# Changes to a minibinder against ribosome-binding factor A

Target, bacterial ribosome-binding factor A: MKYKRATQVAEEMKRDITDIIANEVRDPRMGFITVTGVELADDLRYGKVFISIFEDEARQRQCLDGLNSAKGFIRRELGRRLGLRFTPEFDFHIDKSIAEGDKIDRLLHQIAKEKAPHEPA

Starting binder: SKEEEIKRLRGEINTLMLEMHNAKLARQREKKAGSSKELVDSILQRIINYYNEIKVLKARVRALEQ

This is the structural model for those sequences.
């Protein structure tokens, strides 16, 4: 290990896990997932991987279950890319940084629905 | 190729999802700070635009995967 700080490794994890999910765990039923952040302990042994999913609520649960089932594979691929002596353990968490009271997702759903079926032009 | 176009589109979707996420956080911060309705609503419009763009690209990916 040459020089890496937890923040540098966390940013590498963010990029690598995003790519692994998109390109190595390809499943049309899994939906569209992005990694919004990674929090990694200073000793590099444990991290939280925060995700956002562009699917309805029911499919988000299925997507999270699929990610958890694929965690071993994802971690193994991450280890190959990071090149550290050991690969951090991690868990996936739905990103909840947007306050629940904001209701932005419900608003977006309503707007998209009203626009699509009734556009006169 | 089909596979290359799908990969490109999924990358673009990922970028847009991150930008939309950051815009949602920004709107939340401005509302909490008591910023003007005009500013808060302008950020909402950007979020709507990101959302609609992601929907279009998602549909294109699904058509190619068929």

All the structures and effects on binding described here were computed, not measured.

## M17L and E65T

The first mutant combined M17L with E65T, and predicted binding worsened. In the binder's first helix, M17 had touched target F32, I33, T34, S52, I53 and F54. Leucine kept much of that patch but missed S52 and I53, and binder R62 came away from target F32, although binder N14 gained a backbone hydrogen bond to target T34.

Position 65, in the second helix, had no lasting contact either way. Leucine's shorter reach was therefore the likelier problem, though the changes were not separated. The starting design remained the parent.

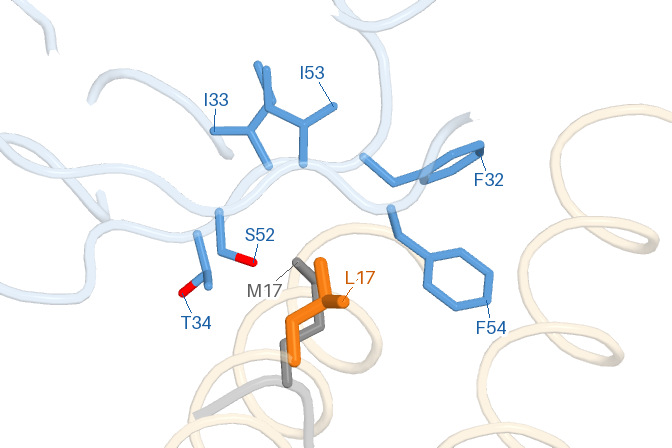
M17L, with the old side chain in gray, the new one in orange, and target F32, I33, T34, S52, I53 and F54 in blue. In every panel, a dashed line is a polar contact in that particular model; the text counts only contacts that most of the models share.

## K58A

Here's what K58A did to this binder: it raised predicted affinity. The second-helix lysine had lain against target F32 and F54 and formed a salt bridge with target E55. Alanine retained only the contact with F32.

Those losses do not explain an improvement. Possibly a methyl group suited this aromatic surface better than a long, charged side chain that had to shed water and lose mobility. K58A was carried forward into the new parent.

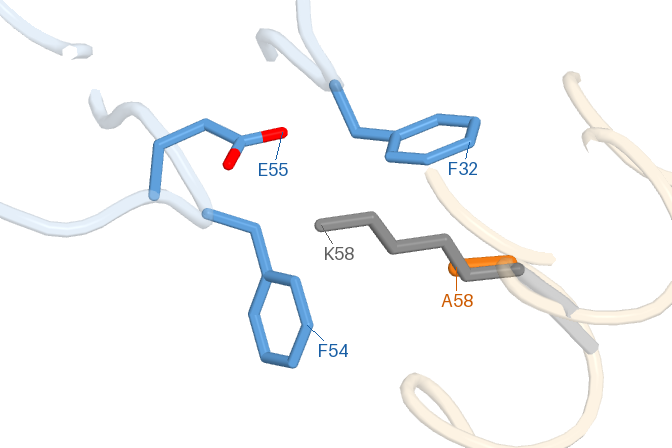
K58A beside target F32, F54 and E55.

## N14H

For N14H, the prediction was weaker binding than the parent's. In the parent, this first-helix asparagine rested against target T34. Histidine kept that contact, added a hydrogen bond to T34 and reached target T18. The extra contacts leave the decline unexplained, although a rigid ring may have been awkward to fit beside the target's strand. The parent kept N14.

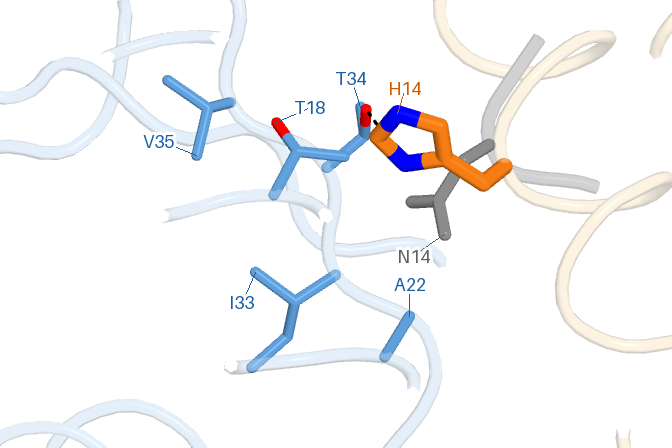
N14H among target T18, A22, I33, T34 and V35.

## K24L and Q28P

With K24L and Q28P, modelled binding deteriorated relative to the parent. Leucine preserved K24's contacts with target I98 and I104 and added L107, but gave up the salt bridge to target D105. Proline removed Q28's hydrogen bonds to the target backbone at S97 and A99. Binder N14, K31 and L44 also lost contacts.

Proline cannot donate those hydrogen bonds and may have distorted the first helix, making it the stronger suspect. Neither change was kept.

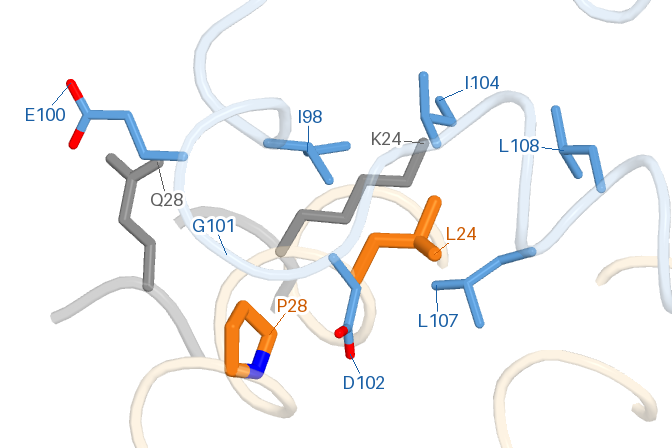
K24L and Q28P near target I98, D102, I104 and L107.

## I13T, Q28K, I47R and Y51E

The next mutant brought together I13T, Q28K, I47R and Y51E, and predicted binding fell sharply. The binder shifted on the target. Its T13 still met target F32, but K28 only grazed target S97, without glutamine's hydrogen bonds to the backbone.

In the second helix, R47 exchanged contact with target L108 for a salt bridge to D102, while E51 retained target F54 but lost L108 and A112. Binder R27 also paired with target D105. The new charge pairs apparently could not replace the lost nonpolar contacts and hydrogen bonds, and the parent stayed.

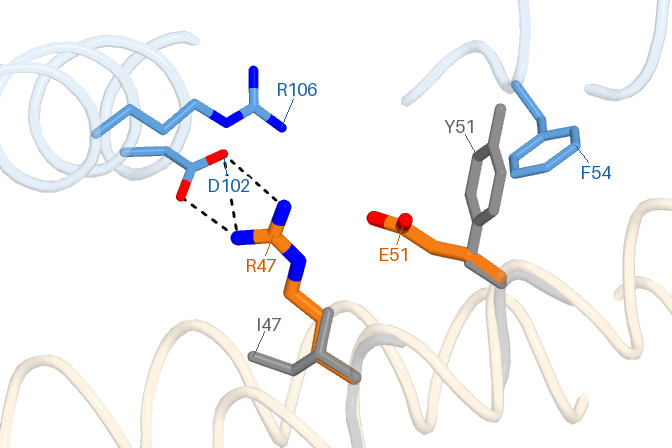
Y51E and I47R near target F54, D102 and R106, with the old binder superimposed on the new pose.

## I13T, M17A, A58P and R62L

What I13T, M17A, A58P and R62L did together was greatly lower expected affinity. In the parent, all these positions touched target F32, with M17 extending across to target F54 and R62 pairing with target E55.

The mutant could not be placed reliably on the target, so its contacts are unknown. Trimming M17 may have left a cavity, and proline may have disrupted the second helix, but no individual cause was established. The set was dropped.

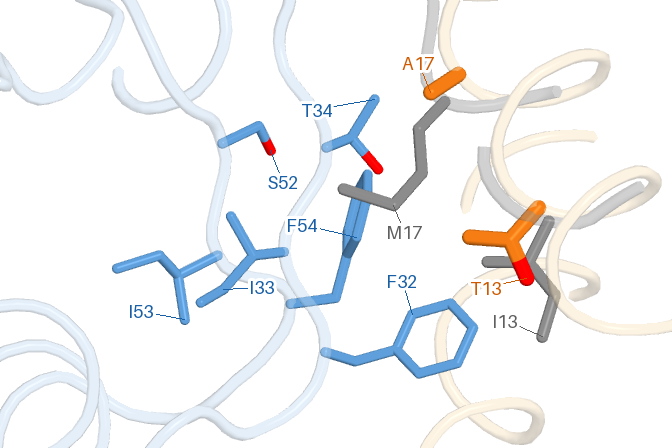
M17A and I13T with target F32, I33, T34, S52, I53 and F54.

## K31A

For K31A, computed binding was about the same as the parent's. Binder K31 had formed a salt bridge with target E100, whereas alanine had no persistent partner. That bridge probably contributed little, as is common when water competes for both charges. The change was not adopted.

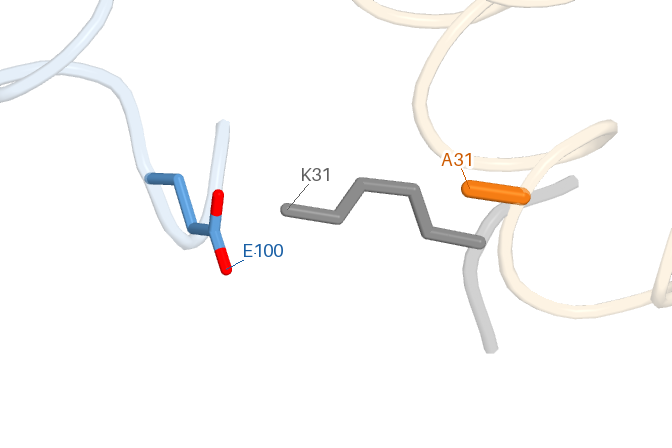
K31A beside target E100.

## K55V

With K55V, predicted binding stayed near the parent's level. Valine at this second-helix position still touched target F54 but no longer reached target A112. Neither that extra reach nor the positive charge seemed important, and the parent was retained.

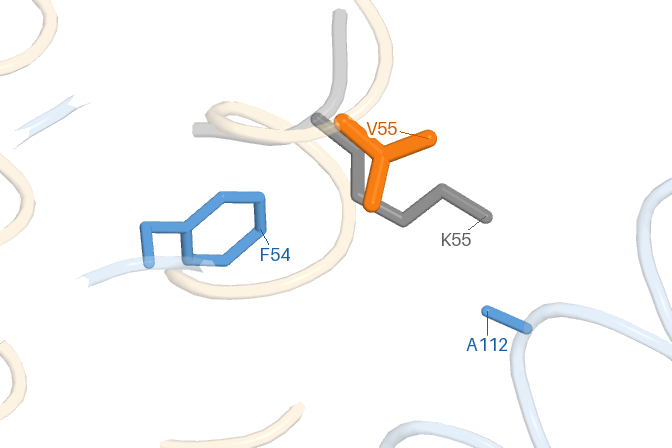
K55V with target F54 and A112.

## L18M and H21Y

This mutant paired L18M with H21Y in the first helix, and modelled binding held roughly steady. Methionine touched target T36, as leucine had. Tyrosine kept histidine's contacts with target T36 and I98 and added hydrogen bonds to target D95 and S97, while binder N14 lost touch with target T34.

The new bonds may only have repaid the cost of removing water from those polar groups. Neither change was carried forward.

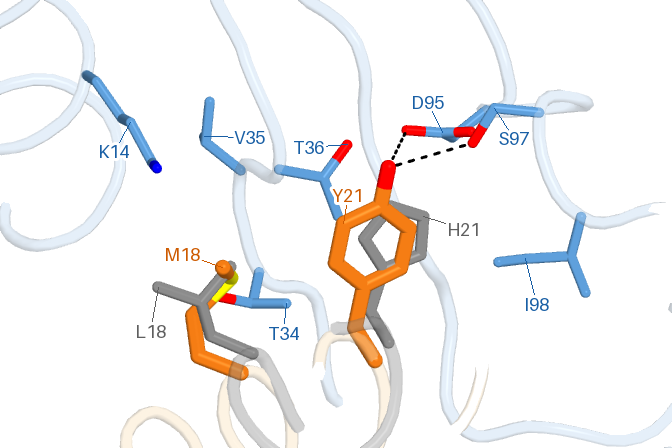
H21Y and L18M near target T36, D95, S97 and I98.

## H21Y and L25K

Here's what H21Y did alongside L25K: it left predicted affinity essentially unchanged. Tyrosine again bonded to target D95 and S97, and K25 preserved leucine's contact with target I98, plausibly through its hydrocarbon stem. Binder Q28 gained contact with target A99 but lost its bond to S97, and binder N14 again left target T34.

In both pairings, then, tyrosine's richer contacts came with no net gain. The parent stayed as it was.

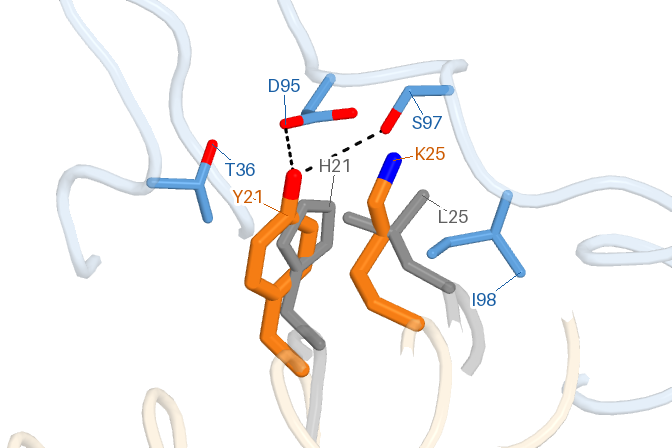
H21Y and L25K with target T36, D95, S97 and I98.

## M17L, L44F, Y51D and A58K

For M17L, L44F, Y51D and A58K, the prediction was far weaker binding. L17 fell short of target I53, and D51 lost target A112 while placing a charge against the nonpolar target residues F54 and L108. F44 kept target L107 and added I104 and P120. K58 restored the contact with target F54 and the bridge to E55, undoing the earlier favorable change.

That reversal, the shorter residue at 17 and the acid at 51 could all have contributed. The mutant was discarded.

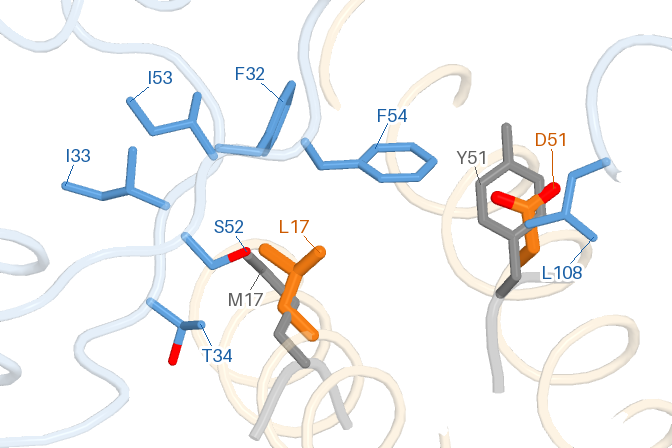
M17L and Y51D near target F32, I53, F54 and L108.

## K31R and K55E

With K31R and K55E, expected binding hardly moved. Arginine maintained the salt bridge to target E100. Glutamate, like valine before it, kept target F54 and lost A112, while binder Y51 gained a hydrogen bond to target H109. Binder position 55 thus appeared to tolerate even a charge reversal. The parent was not replaced.

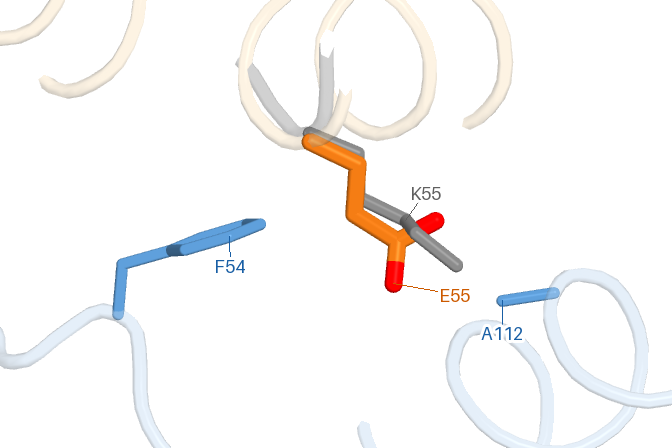
K55E beside target F54 and A112.

## K24V

The change here was K24V alone, and predicted binding worsened greatly. Lysine had lain along target I98 and I104 and paired with target D105, but valine made no stable contact. Further along the first helix, Q28 lost its bonds to the target backbone at S97 and A99, and K31 lost its bridge to target E100.

Valine was probably too short to span the gap. Its branching close to the backbone also suits helices poorly, which may have unsettled its neighbors. The parent kept K24.

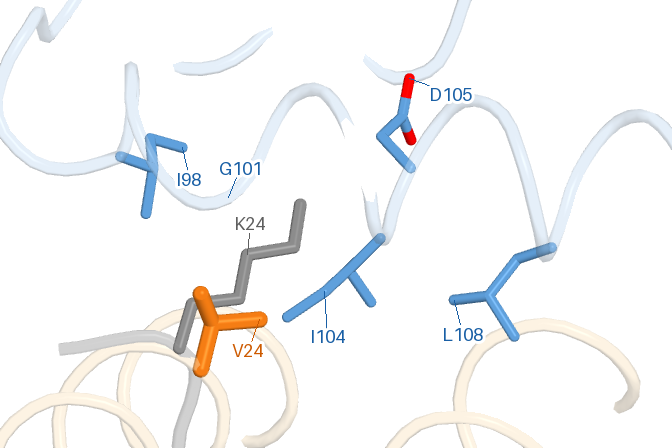
K24V among target I98, G101, I104, D105 and L108.

## K7Y, N14Q, K24L and V61T

Together, K7Y, N14Q, K24L and V61T raised the binder's predicted affinity. Q14, a methylene longer than asparagine, hydrogen-bonded to the target backbone at T18 and I33, touched target A22 and made a backbone hydrogen bond with target T34. Y7 traded target N23 for contact and a hydrogen bond with R26. L24 held target I98 and I104 without the D105 bridge, and T61 stayed against target F32.

Elsewhere, binder R10 bonded to the backbone of target G31, and binder R27 engaged target D102 and L107. Binder I47 and I48 left target L108, and K31 lost target E100. Glutamine's flexible reach is an attractive explanation, but no mutant isolated it. All four changes entered the new parent.

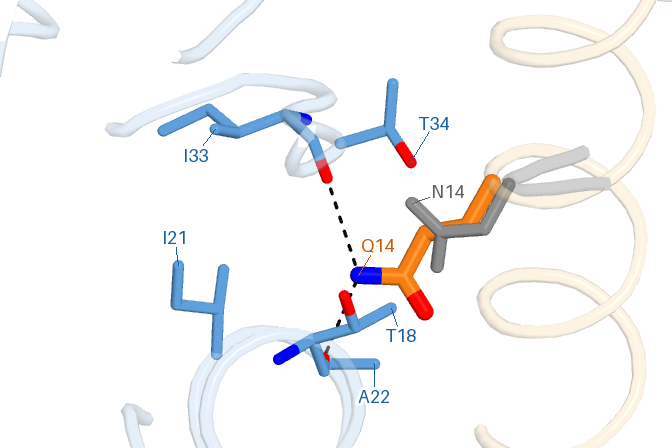
N14Q among target T18, I21, A22, I33 and T34.

## L18N, L24T, K31H and L44S

For L18N, L24T, K31H and L44S, computed binding was much weaker than the parent's. N18 swapped target T36 for contact and a hydrogen bond with T34. T24 lost target I98 and I104, H31 lost the salt bridge that lysine had by then formed with target D102, and S44 kept target L107 but not I111. Binder Q14, M20 and H21 also lost interactions.

Threonine resembles valine in shape, so the loss at position 24 echoed K24V, although the other changes may have added to it. None was kept.

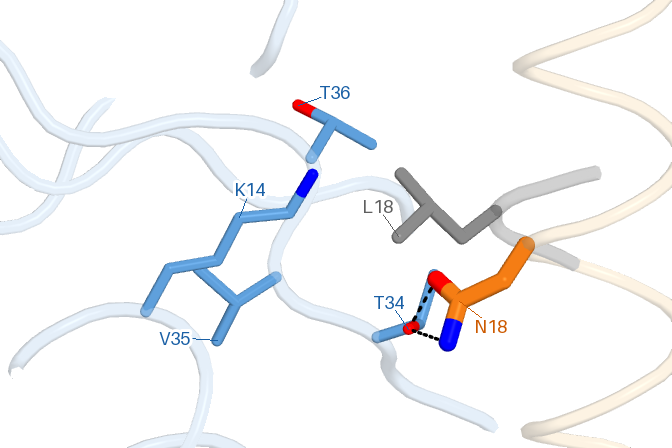
L18N near target K14, T34, V35 and T36.

## Y7K and R10L

With Y7K and R10L, modelled binding improved on the parent. Position 7 returned to lysine, leaving target R26 for N23. L10 gave up arginine's hydrogen bond to target G31 but nestled against target A22 and R26 as well as F32. Binder M17 regained target S52, and binder E65 formed a salt bridge with target R26.

Leucine may have fitted this patch better while removing a positive charge near target R26, though the two changes were only tested together. Both were carried forward.

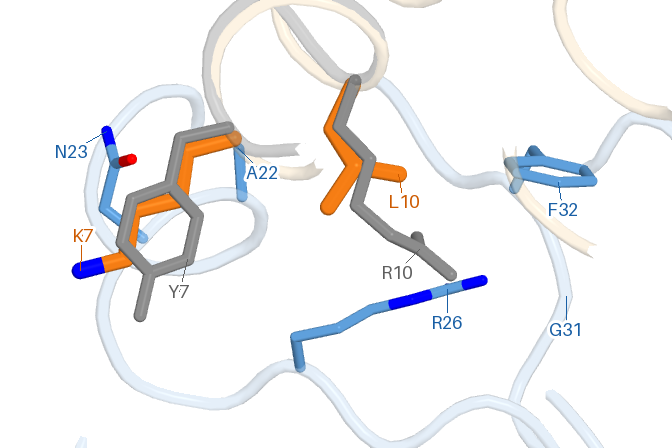
R10L and Y7K with target A22, N23, R26, G31 and F32.

## M17I and E65F

This mutant carried M17I and E65F, and predicted binding dropped steeply. In the parent, M17 spanned the target patch from F32 to F54, while E65 paired with target R26 and touched P28. No dependable bound arrangement emerged for the mutant.

Isoleucine may have lacked methionine's reach and flexibility, and phenylalanine could not have preserved the salt bridge. Either could have mattered, and the parent stood.

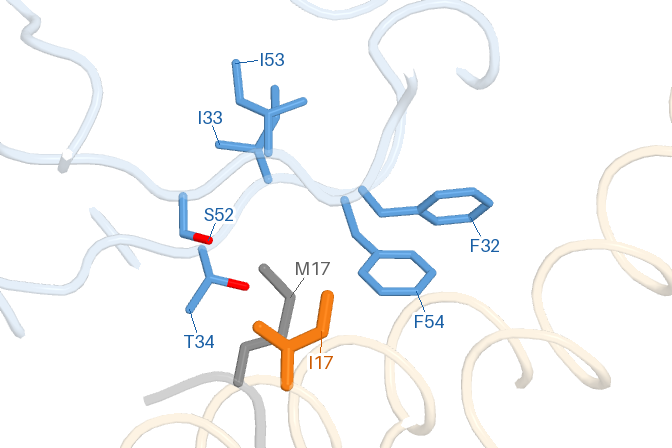
M17I with target F32, I33, T34, S52, I53 and F54.

## The resulting design and what the target wants

The best design carried R10L, N14Q, K24L, K58A and V61T. It had a confidently modelled interface and was predicted to bind far better than the start.

Final binder: SKEEEIKRLLGEIQTLMLEMHNALLARQREKKAGSSKELVDSILQRIINYYNEIKVLAARTRALEQ

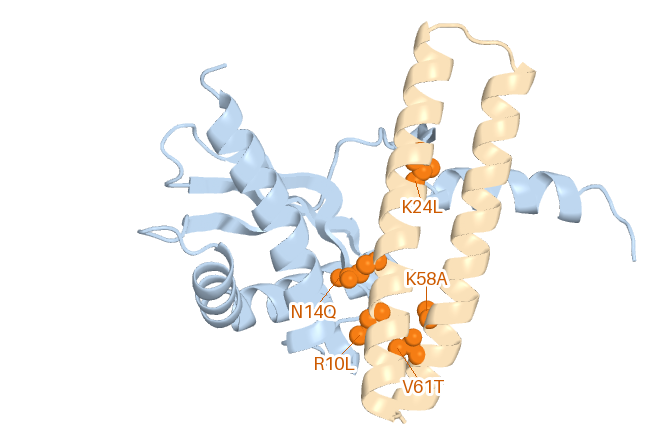
The whole final complex, with the target in pale blue, the binder in pale orange and side chains that differ from the start as orange spheres.

The predictions favor a largely nonpolar face over target F32 and F54, supplied by binder L10, I13, M17, M20, Y51 and I54. Methionine looks best suited to position 17 and tyrosine to 51, since every mutant replacing either fared worse, though always with other changes present. At 58, alanine is favored over lysine, the only gain traced to a single change.

Against target I98 and I104, binder position 24 appears to need the hydrocarbon reach of leucine or lysine. The favored design also uses glutamines at 14 and 28 to hydrogen-bond to the target backbone, at T18 and I33 and at S97 and A99 respectively. Binder positions 31 and 55 seem permissive, and tyrosine at 21 offered no evident advantage.

The predictions argue against histidine at binder position 14 and valine at 24. Less directly, they discourage threonine at 24, shorter or branched residues at 17, acids at 51 and proline in either helix. They favor preserving nonpolar fit and bonds to the target backbone over trading these for additional salt bridges.